The target was an acyl-CoA thioesterase from an Asgard group archaeon, possibly a single domain of the full protein. Enzymes of this family hydrolyse the thioester joining an acyl group to coenzyme A.

Target sequence: MPKKTVEQSRTVMTQTVFPNHVNNNGTLYGGVLLDWIDSIAGIVAKRHSRSAVVTASIDSLSFLNPIKQRDIVILEGWINYVGRSSMEIEVRVTSENPITGKKSKTCRAFLTYVAMNEDGDPMEAPDLELRTEEEKERYHAAKQRREERLRRRDLEPGMW

The site spanned an exposed strand edge, the helix beside it, nearby loops and the target's C-terminal end. The starting design, an 83-residue minibinder, laid its first helix across this surface and paired its second strand with the target's edge.

Starting sequence: MKLDFEQDVKNIKEAFEARDAMFDALKILLRASNTDELKDIARELLKETKNPAVRKALRKILKSDDPGEIEVHFSIHPDFDFD

Predicted complex (target, then binder):
Amino acid sequence: MPKKTVEQSRTVMTQTVFPNHVNNNGTLYGGVLLDWIDSIAGIVAKRHSRSAVVTASIDSLSFLNPIKQRDIVILEGWINYVGRSSMEIEVRVTSENPITGKKSKTCRAFLTYVAMNEDGDPMEAPDLELRTEEEKERYHAAKQRREERLRRRDLEPGMW
Amino acid sequence: MKLDFEQDVKNIKEAFEARDAMFDALKILLRASNTDELKDIARELLKETKNPAVRKALRKILKSDDPGEIEVHFSIHPDFDFD
Repeated sequence: MPKKTVEQSRTVMTQTVFPNHVNNNGTLYGGVLLDWIDSIAGIVAKRHSRSAVVTASIDSLSFLNPIKQRDIVILEGWINYVGRSSMEIEVRVTSENPITGKKSKTCRAFLTYVAMNEDGDPMEAPDLELRTEEEKERYHAAKQRREERLRRRDLEPGMW
Repeated sequence: MKLDFEQDVKNIKEAFEARDAMFDALKILLRASNTDELKDIARELLKETKNPAVRKALRKILKSDDPGEIEVHFSIHPDFDFD
């Protein structure tokens, strides 16, 4: 199975915040943003594996700055790491004031997807071809996040 | 407050169902603008949801004196170490 590059699955989505997306304060509902983040990450995962995928984890999703009605929302997703069947995708969300052009970093998330065959079993995903030092650094960092997720699972029920 | 939505599943159908239950709960919880609204939503969700990971997270919200800003950790795992 040939390797795939990060750029072969990188995806950018642009959204406008409409009145039905916001609460009474004109701030984008976190749930709407969650849907957009899962959507773009799923697209990246499917483009890489060309299979069904399932979300296996989301590592920390923090809403750093409120996103307002009228803001332009830019979501960018790319793959950081591939195991045998697992893929970690990073999503970054930037808001842009449409009048001033000011951009703000609003959200960052790491999502793990697992490639699945039609029988409901995990299947092998293509290896990742790393082309830049930044891609290698992201790969290493993603492996560390994976190890932390496994450690947290071992500390299991009753820790929260 | 960190909320963990962690559930072991046996197959892809159960994984989608668990993911949907957890996402549905998260979407509703994230409509809250303050602690009182968050707890009201959590109480209402406990009446309807059957998913054990969701119920555990909802009870944690209700026991908290100040749940504050929610940081979400979401995990569906029949076996994360497929690799």

All structures and outcomes here were computed, with changes in binding judged from how a structure prediction model rated each interface, and none was measured. Each candidate carried substitutions in the binder and was compared with the incumbent, the best design up to that point.

The first candidate changed asparagine 11 to serine, isoleucine 12 to leucine and phenylalanine 74 to histidine. Asn11 had no lasting contact, Ile12 lay against target Met116 and Gly120, and Phe74 covered target Thr55, Ser57 and Ile58. It was a poorer predicted binder, and the model could not place it reliably. A polar histidine may have suited the surface around target Ile58 badly, though its effect was not isolated.

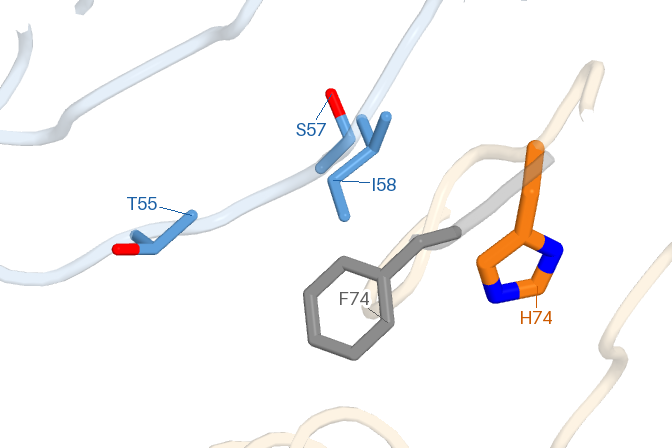
Phenylalanine 74 to histidine near target Thr55, Ser57 and Ile58, with the old side chain gray, the new one orange and target residues blue. Here and below, any dashes link polar atoms that lie close in one sampled model; only those that persist from model to model count as bonds in the text.

The next changed glutamate 6 to arginine, lysine 56 to arginine, phenylalanine 74 to methionine and phenylalanine 82 to tyrosine. Glu6 sat near the like-charged target Glu156, Lys56 had no regular partner, Phe74 lay on the strand edge, and Phe82 touched target Val114 and Pro122. This was a far better predicted binder and became the incumbent.

Arg6 formed a salt bridge with target Glu156, although it also approached target Arg152. Arg56 hydrogen-bonded to the backbone of target Met159 and rested against Trp160. Met74 kept the backbone bond to target Ile58, while Tyr82 only grazed target Arg146. Turning a repulsion into an attraction and engaging the target's tail plausibly helped, but the four substitutions share the credit.

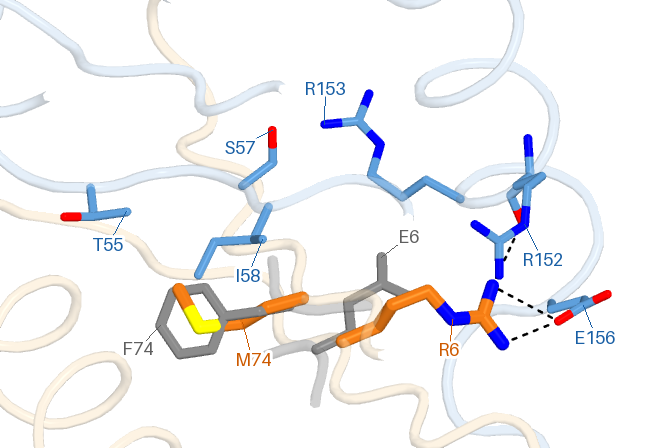
Phenylalanine 74 to methionine and glutamate 6 to arginine, with target Thr55, Ile58, Arg152 and Glu156.

Isoleucine 12 to arginine came with arginine 56 to threonine and glutamate 71 to glutamine. Ile12 met target Met116 and Gly120, Arg56 held the target's tail, and Glu71 skimmed target Ser60 to Ser62. The result was a much poorer predicted binder with an uncertain position. Probably a charge fitted the nonpolar patch badly, or threonine was too short to reach the tail.

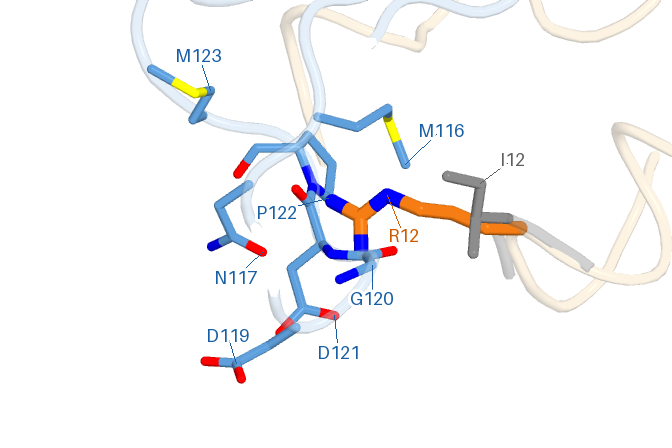
Isoleucine 12 to arginine, laid onto the earlier design's pose, near target Met116, Gly120 and Pro122.

Another candidate changed aspartate 4 to leucine, leucine 30 to phenylalanine, serine 75 to threonine and isoleucine 76 to tyrosine. Asp4 was by now unengaged, Leu30 lay on target Gly30, Gly31, Leu34 and Phe63, and Ser75 and Ile76 bordered target Ala56. It proved a far poorer predicted binder. Leu4 reached target Trp160 and Tyr76 touched target Thr55, but the backbone bond from position 76 to target Ala56 disappeared, and Phe30 left target Gly31 and Leu34. The larger rings may have disturbed a close fit.

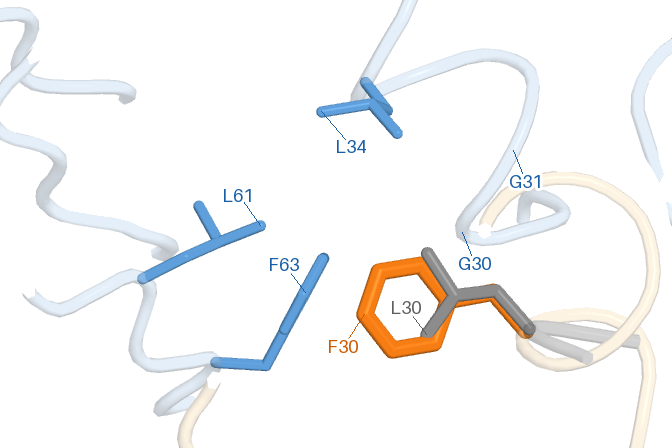
Leucine 30 to phenylalanine among target Gly30, Gly31, Leu34, Leu61 and Phe63.

Isoleucine 12 to methionine was paired with serine 75 to glutamate. Ile12 touched target Met116 and Gly120, whereas Ser75 merely brushed target Ala56 and Ser57. The pair gave a better predicted binder, which took over as incumbent.

Met12 extended its contacts to target Val54, Val114, Asp121 and Pro122. Glu75 lay along target Arg149 and formed a salt bridge with Arg152, and the binder's Tyr82 settled against target Val114 and Pro122. A flexible, unbranched chain probably filled the nonpolar patch more fully while the acid complemented the basic helix, though either could account for the gain.

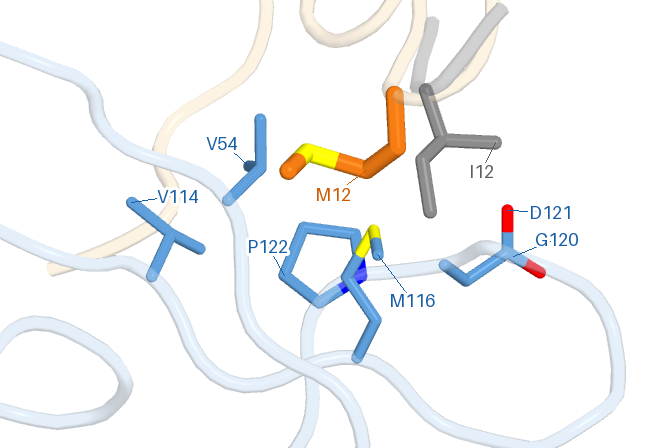
Isoleucine 12 to methionine beside target Val54, Val114, Met116 and Pro122.

Next came arginine 19 to leucine and methionine 74 to phenylalanine. Arg19 formed a salt bridge with target Asp38 and touched Val54, and Met74 lay on target Thr55 and Ile58. This candidate was a much poorer predicted binder, with no dependable placement. Leucine cannot pair with an acid, so losing the bridge was a plausible cause, although the restored ring may have contributed.

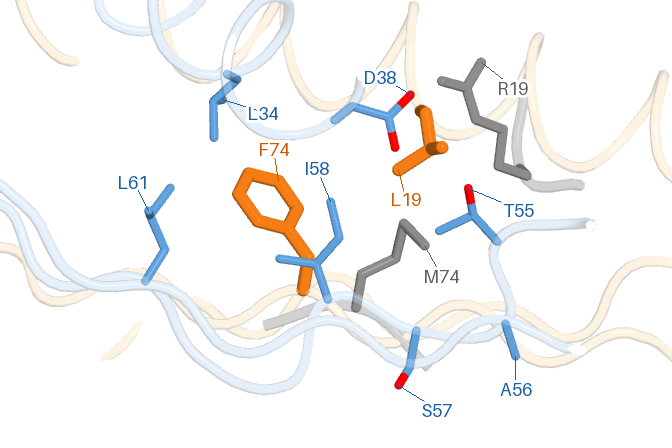
Methionine 74 to phenylalanine and arginine 19 to leucine, with target Asp38, Thr55 and Ile58.

Alanine 53 to valine accompanied phenylalanine 80 to alanine. Ala53 made no steady contact, and Phe80 rested on target Pro122. Together they made a far poorer predicted binder. Neither new residue engaged the target. Aromatic rings stack well on proline, so the missing ring was the more visible explanation, though valine could also have strained its helix.

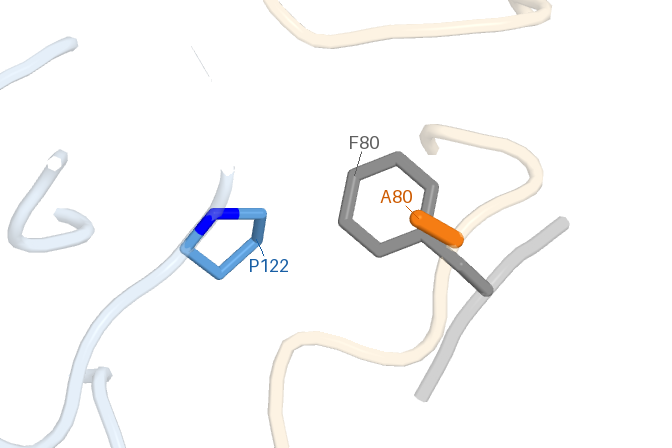
Phenylalanine 80 to alanine beside target Pro122.

The following candidate changed serine 33 to arginine, isoleucine 70 to proline and histidine 73 to threonine. Ser33 grazed target Asn23, Ile70 skimmed target Leu61 to Phe63, and His73 lay against target Ser60. It was a better predicted binder, and all three substitutions passed into the new incumbent. Arg33 made fuller contact with target Asn23, while Pro70 and Thr73 touched the target only lightly. Threonine favors strands and proline restricts the backbone, so the binder's pairing strand may have been steadied, but the contacts explained little.

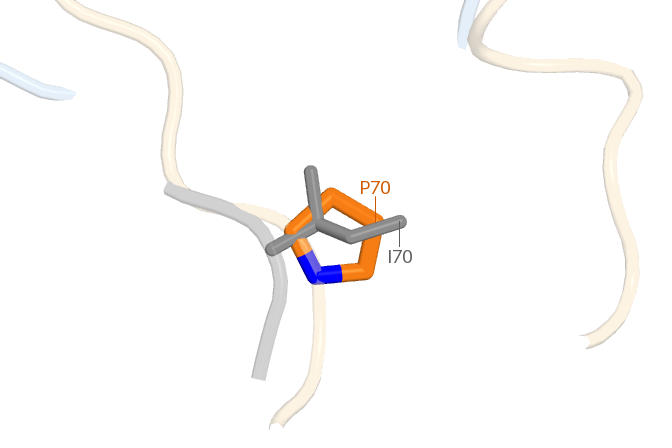
Isoleucine 70 to proline, with no target residue close enough to be drawn.

Leucine 26 to isoleucine was combined with leucine 38 to alanine and lysine 50 to aspartate. Of these, only Leu26 met the target, at Leu34. A much poorer predicted binder resulted. Ile26 kept that contact and the other two stayed unengaged, so the contacts did not explain the drop. The binder's own fold may have suffered.

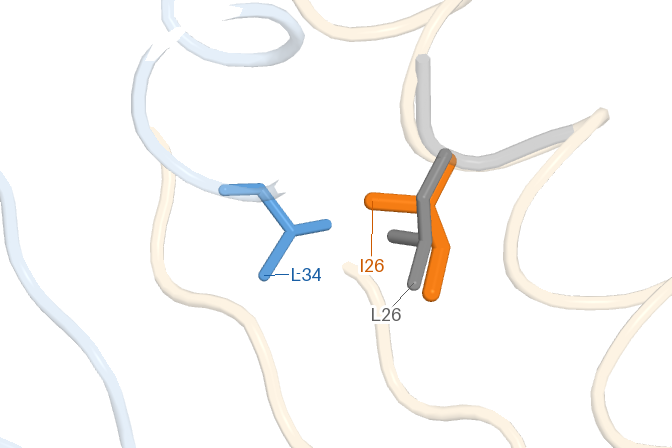
Leucine 26 to isoleucine next to target Leu34.

Glutamine 7 to serine and aspartate 8 to methionine altered two residues with no lasting target contact. The candidate was a far poorer predicted binder. Ser7 brushed target Trp160, and Met8 lay against target Arg153 and Trp160. These added contacts offered no explanation for the loss.

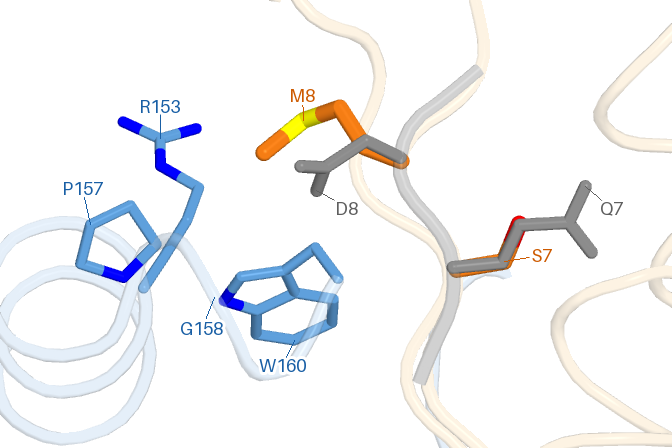
Aspartate 8 to methionine and glutamine 7 to serine, near target Arg153 and Trp160.

On the binder's first helix, one candidate changed phenylalanine 16 to tyrosine, arginine 19 to glutamate, leucine 26 to phenylalanine and lysine 27 to isoleucine. Phe16 touched target Val54 and Met116, Leu26 touched target Leu34, and Arg19 and Lys27 bridged to target Asp38 and Asp35, respectively. It emerged as a much poorer predicted binder that the model could not dock with confidence. Removing both positive charges and putting an acid near target Asp38 probably spoiled the charge match.

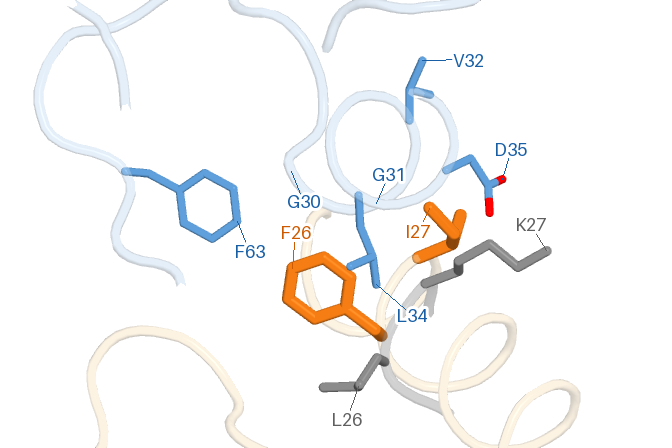
Lysine 27 to isoleucine and leucine 26 to phenylalanine, laid onto the earlier design's pose, near target Gly31, Leu34 and Asp35.

Another changed phenylalanine 23 to methionine, arginine 31 to tyrosine, methionine 74 to leucine and proline 78 to glutamate. Phe23 lay on target Leu34, Asp38 and Ile58, Arg31 on target Tyr29, and Met74 on the strand edge, while Pro78 grazed target Arg153. This was a far poorer predicted binder, and its placement was unresolved. Positions 23 and 74 both bordered target Ile58, so reshaping them together may have loosened the centre of the interface.

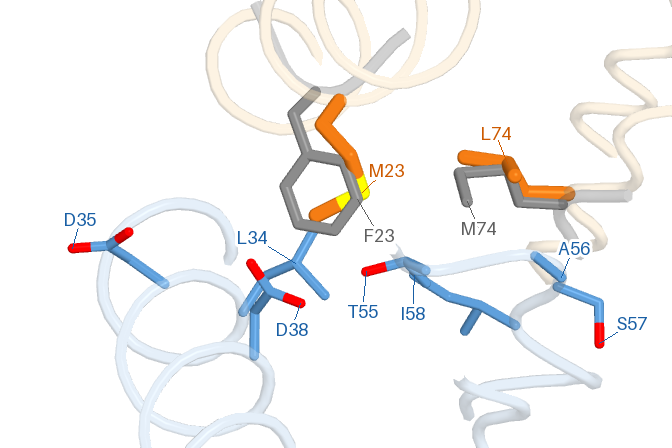
Phenylalanine 23 to methionine and methionine 74 to leucine, with target Leu34, Asp38, Thr55 and Ile58.

Aspartate 8 to phenylalanine went with phenylalanine 23 to leucine and arginine 56 to tyrosine. Asp8 had no regular partner, Phe23 sat between the target's helix and strand, and Arg56 bonded to the backbone of target Met159. The combination was a much poorer predicted binder, lacking a reliable pose. Leucine may have underfilled the ring's space, and tyrosine may have been unable to reproduce arginine's bond.

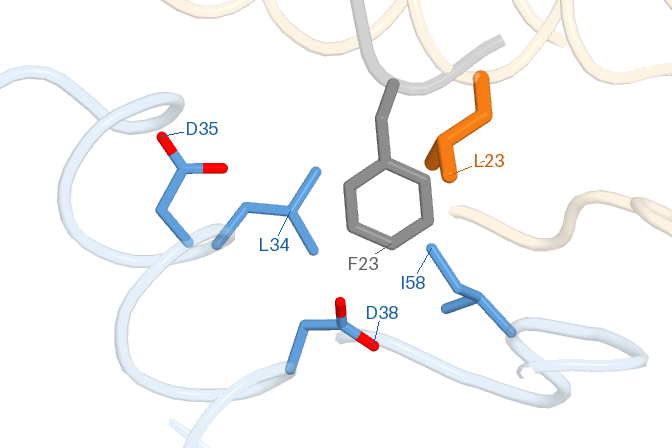
Phenylalanine 23 to leucine among target Leu34, Asp35, Asp38 and Ile58.

A further candidate changed alanine 15 to serine, phenylalanine 16 to isoleucine, leucine 30 to asparagine and threonine 73 to arginine. Ala15 and Phe16 adjoined target Val54, Leu30 covered target Gly30, Gly31 and Phe63, and Thr73 skimmed target Ile58 and Ser60. It was a far poorer predicted binder and could not be positioned with any certainty. Polar asparagine seemed ill suited to leucine's nonpolar seat, and losing the ring at 16 may have added to the cost.

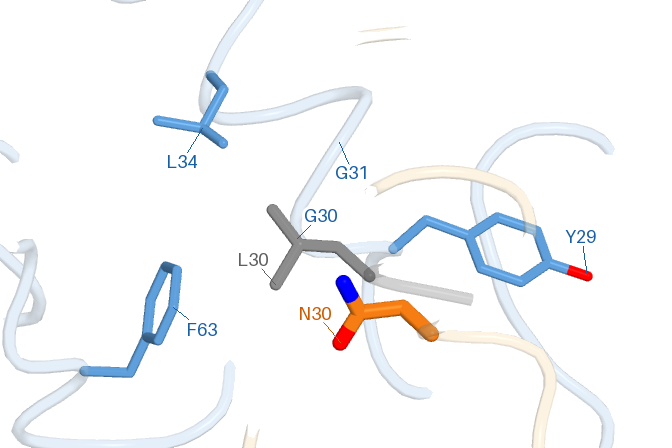
Leucine 30 to asparagine near target Gly30, Gly31, Leu34 and Phe63.

Arginine 6 to aspartate, methionine 74 to phenylalanine and glutamate 75 to serine were tried together. Arg6 and Glu75 bridged to target Glu156 and Arg152, respectively, and Met74 touched target Thr55, Ser57 and Ile58. They yielded a much poorer predicted binder. Both salt bridges vanished, and Phe74 kept its backbone bond but lost target Thr55. This supported the inference that charge pairing with the target's C-terminal region mattered, without singling out one position.

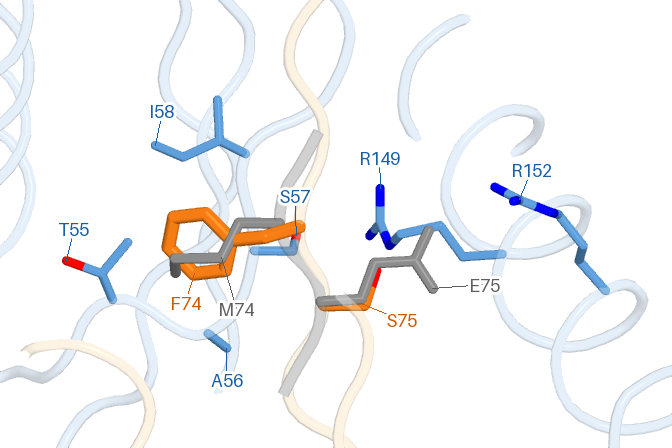
Methionine 74 to phenylalanine and glutamate 75 to serine, with target Thr55, Ile58, Arg149 and Arg152.

Glutamine 7 to serine was then paired with glutamate 69 to proline, at two positions without steady target contacts. This candidate was a far poorer predicted binder. Ser7 grazed target Trp160, Pro69 stayed unengaged, and the binder's Arg56 and Met12 slipped from target Trp160 and Val114, respectively. Both candidates carrying Ser7 fared badly, which cast suspicion on it, although it was never tested alone.

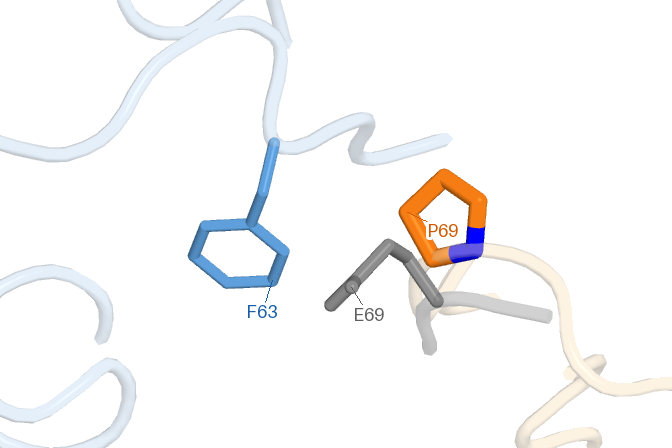
Glutamate 69 to proline near target Phe63.

Arginine 56 to tryptophan came with glutamate 71 to phenylalanine and tyrosine 82 to leucine. Arg56 held the target's tail, and Glu71 now hydrogen-bonded to target Ser60. Tyr82 touched target Ser86, Val114 and Pro122 and made backbone bonds to Arg84 and Ser85. The outcome was a much poorer predicted binder with no trustworthy pose. Swapping two hydrogen-bonding side chains for bulky rings, while shrinking residue 82, probably weakened several anchors at once.

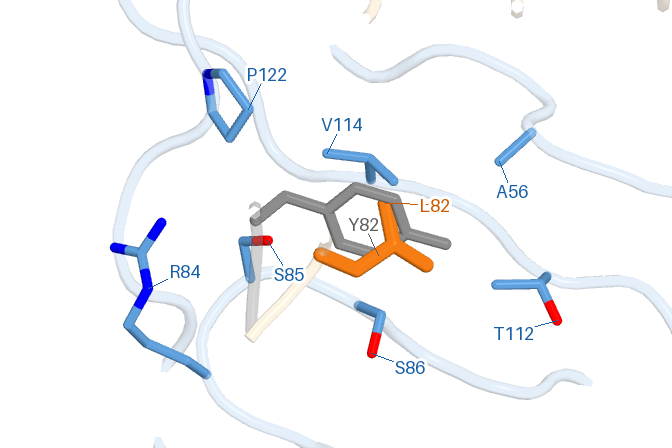
Tyrosine 82 to leucine near target Arg84, Ser85, Ser86, Val114 and Pro122.

The best design overall was therefore the incumbent that introduced Arg33, Pro70 and Thr73, and it also carried Arg6, Met12, Arg56, Met74, Glu75 and Tyr82. It was a far better predicted binder than the start, with a confidently modelled interface.

Final sequence: MKLDFRQDVKNMKEAFEARDAMFDALKILLRARNTDELKDIARELLKETKNPAVRRALRKILKSDDPGEPEVTMEIHPDFDYD

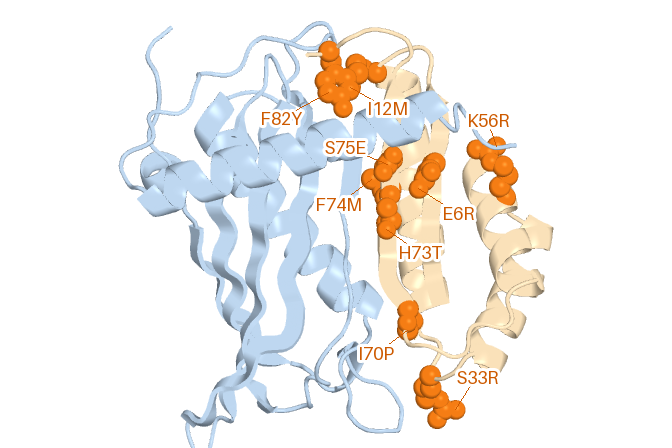
The final complex, with the target pale blue, the binder pale orange and side chains that differ from the start as orange spheres.

The predictions favored a binder whose Val72, Met74 and Ile76 paired through their backbones with target Leu61, Ile58 and Ala56. Beside that strand, they favored a nonpolar helix face, with phenylalanine at 16 and 23 and leucine at 26 and 30, covering target Val54, Leu34 and Phe63. The patch around target Val114, Met116 and Pro122 suited methionine at binder position 12 and aromatic rings at 80 and 82.

Around this core, the favored binder matched the target's charges. It had basic residues at 19, 27 and 6 for target Asp38, Asp35 and Glu156, acids at 75 and 83 for target Arg152 and Arg146, and arginine at 56 for the target's tail. Because substitutions always came in groups, these remained inferences. The predictions argued against breaking those salt bridges, putting polar groups on the nonpolar patches, removing interface rings or crowding positions 30 and 76, and against assuming that a residue was free to change because it did not touch the target.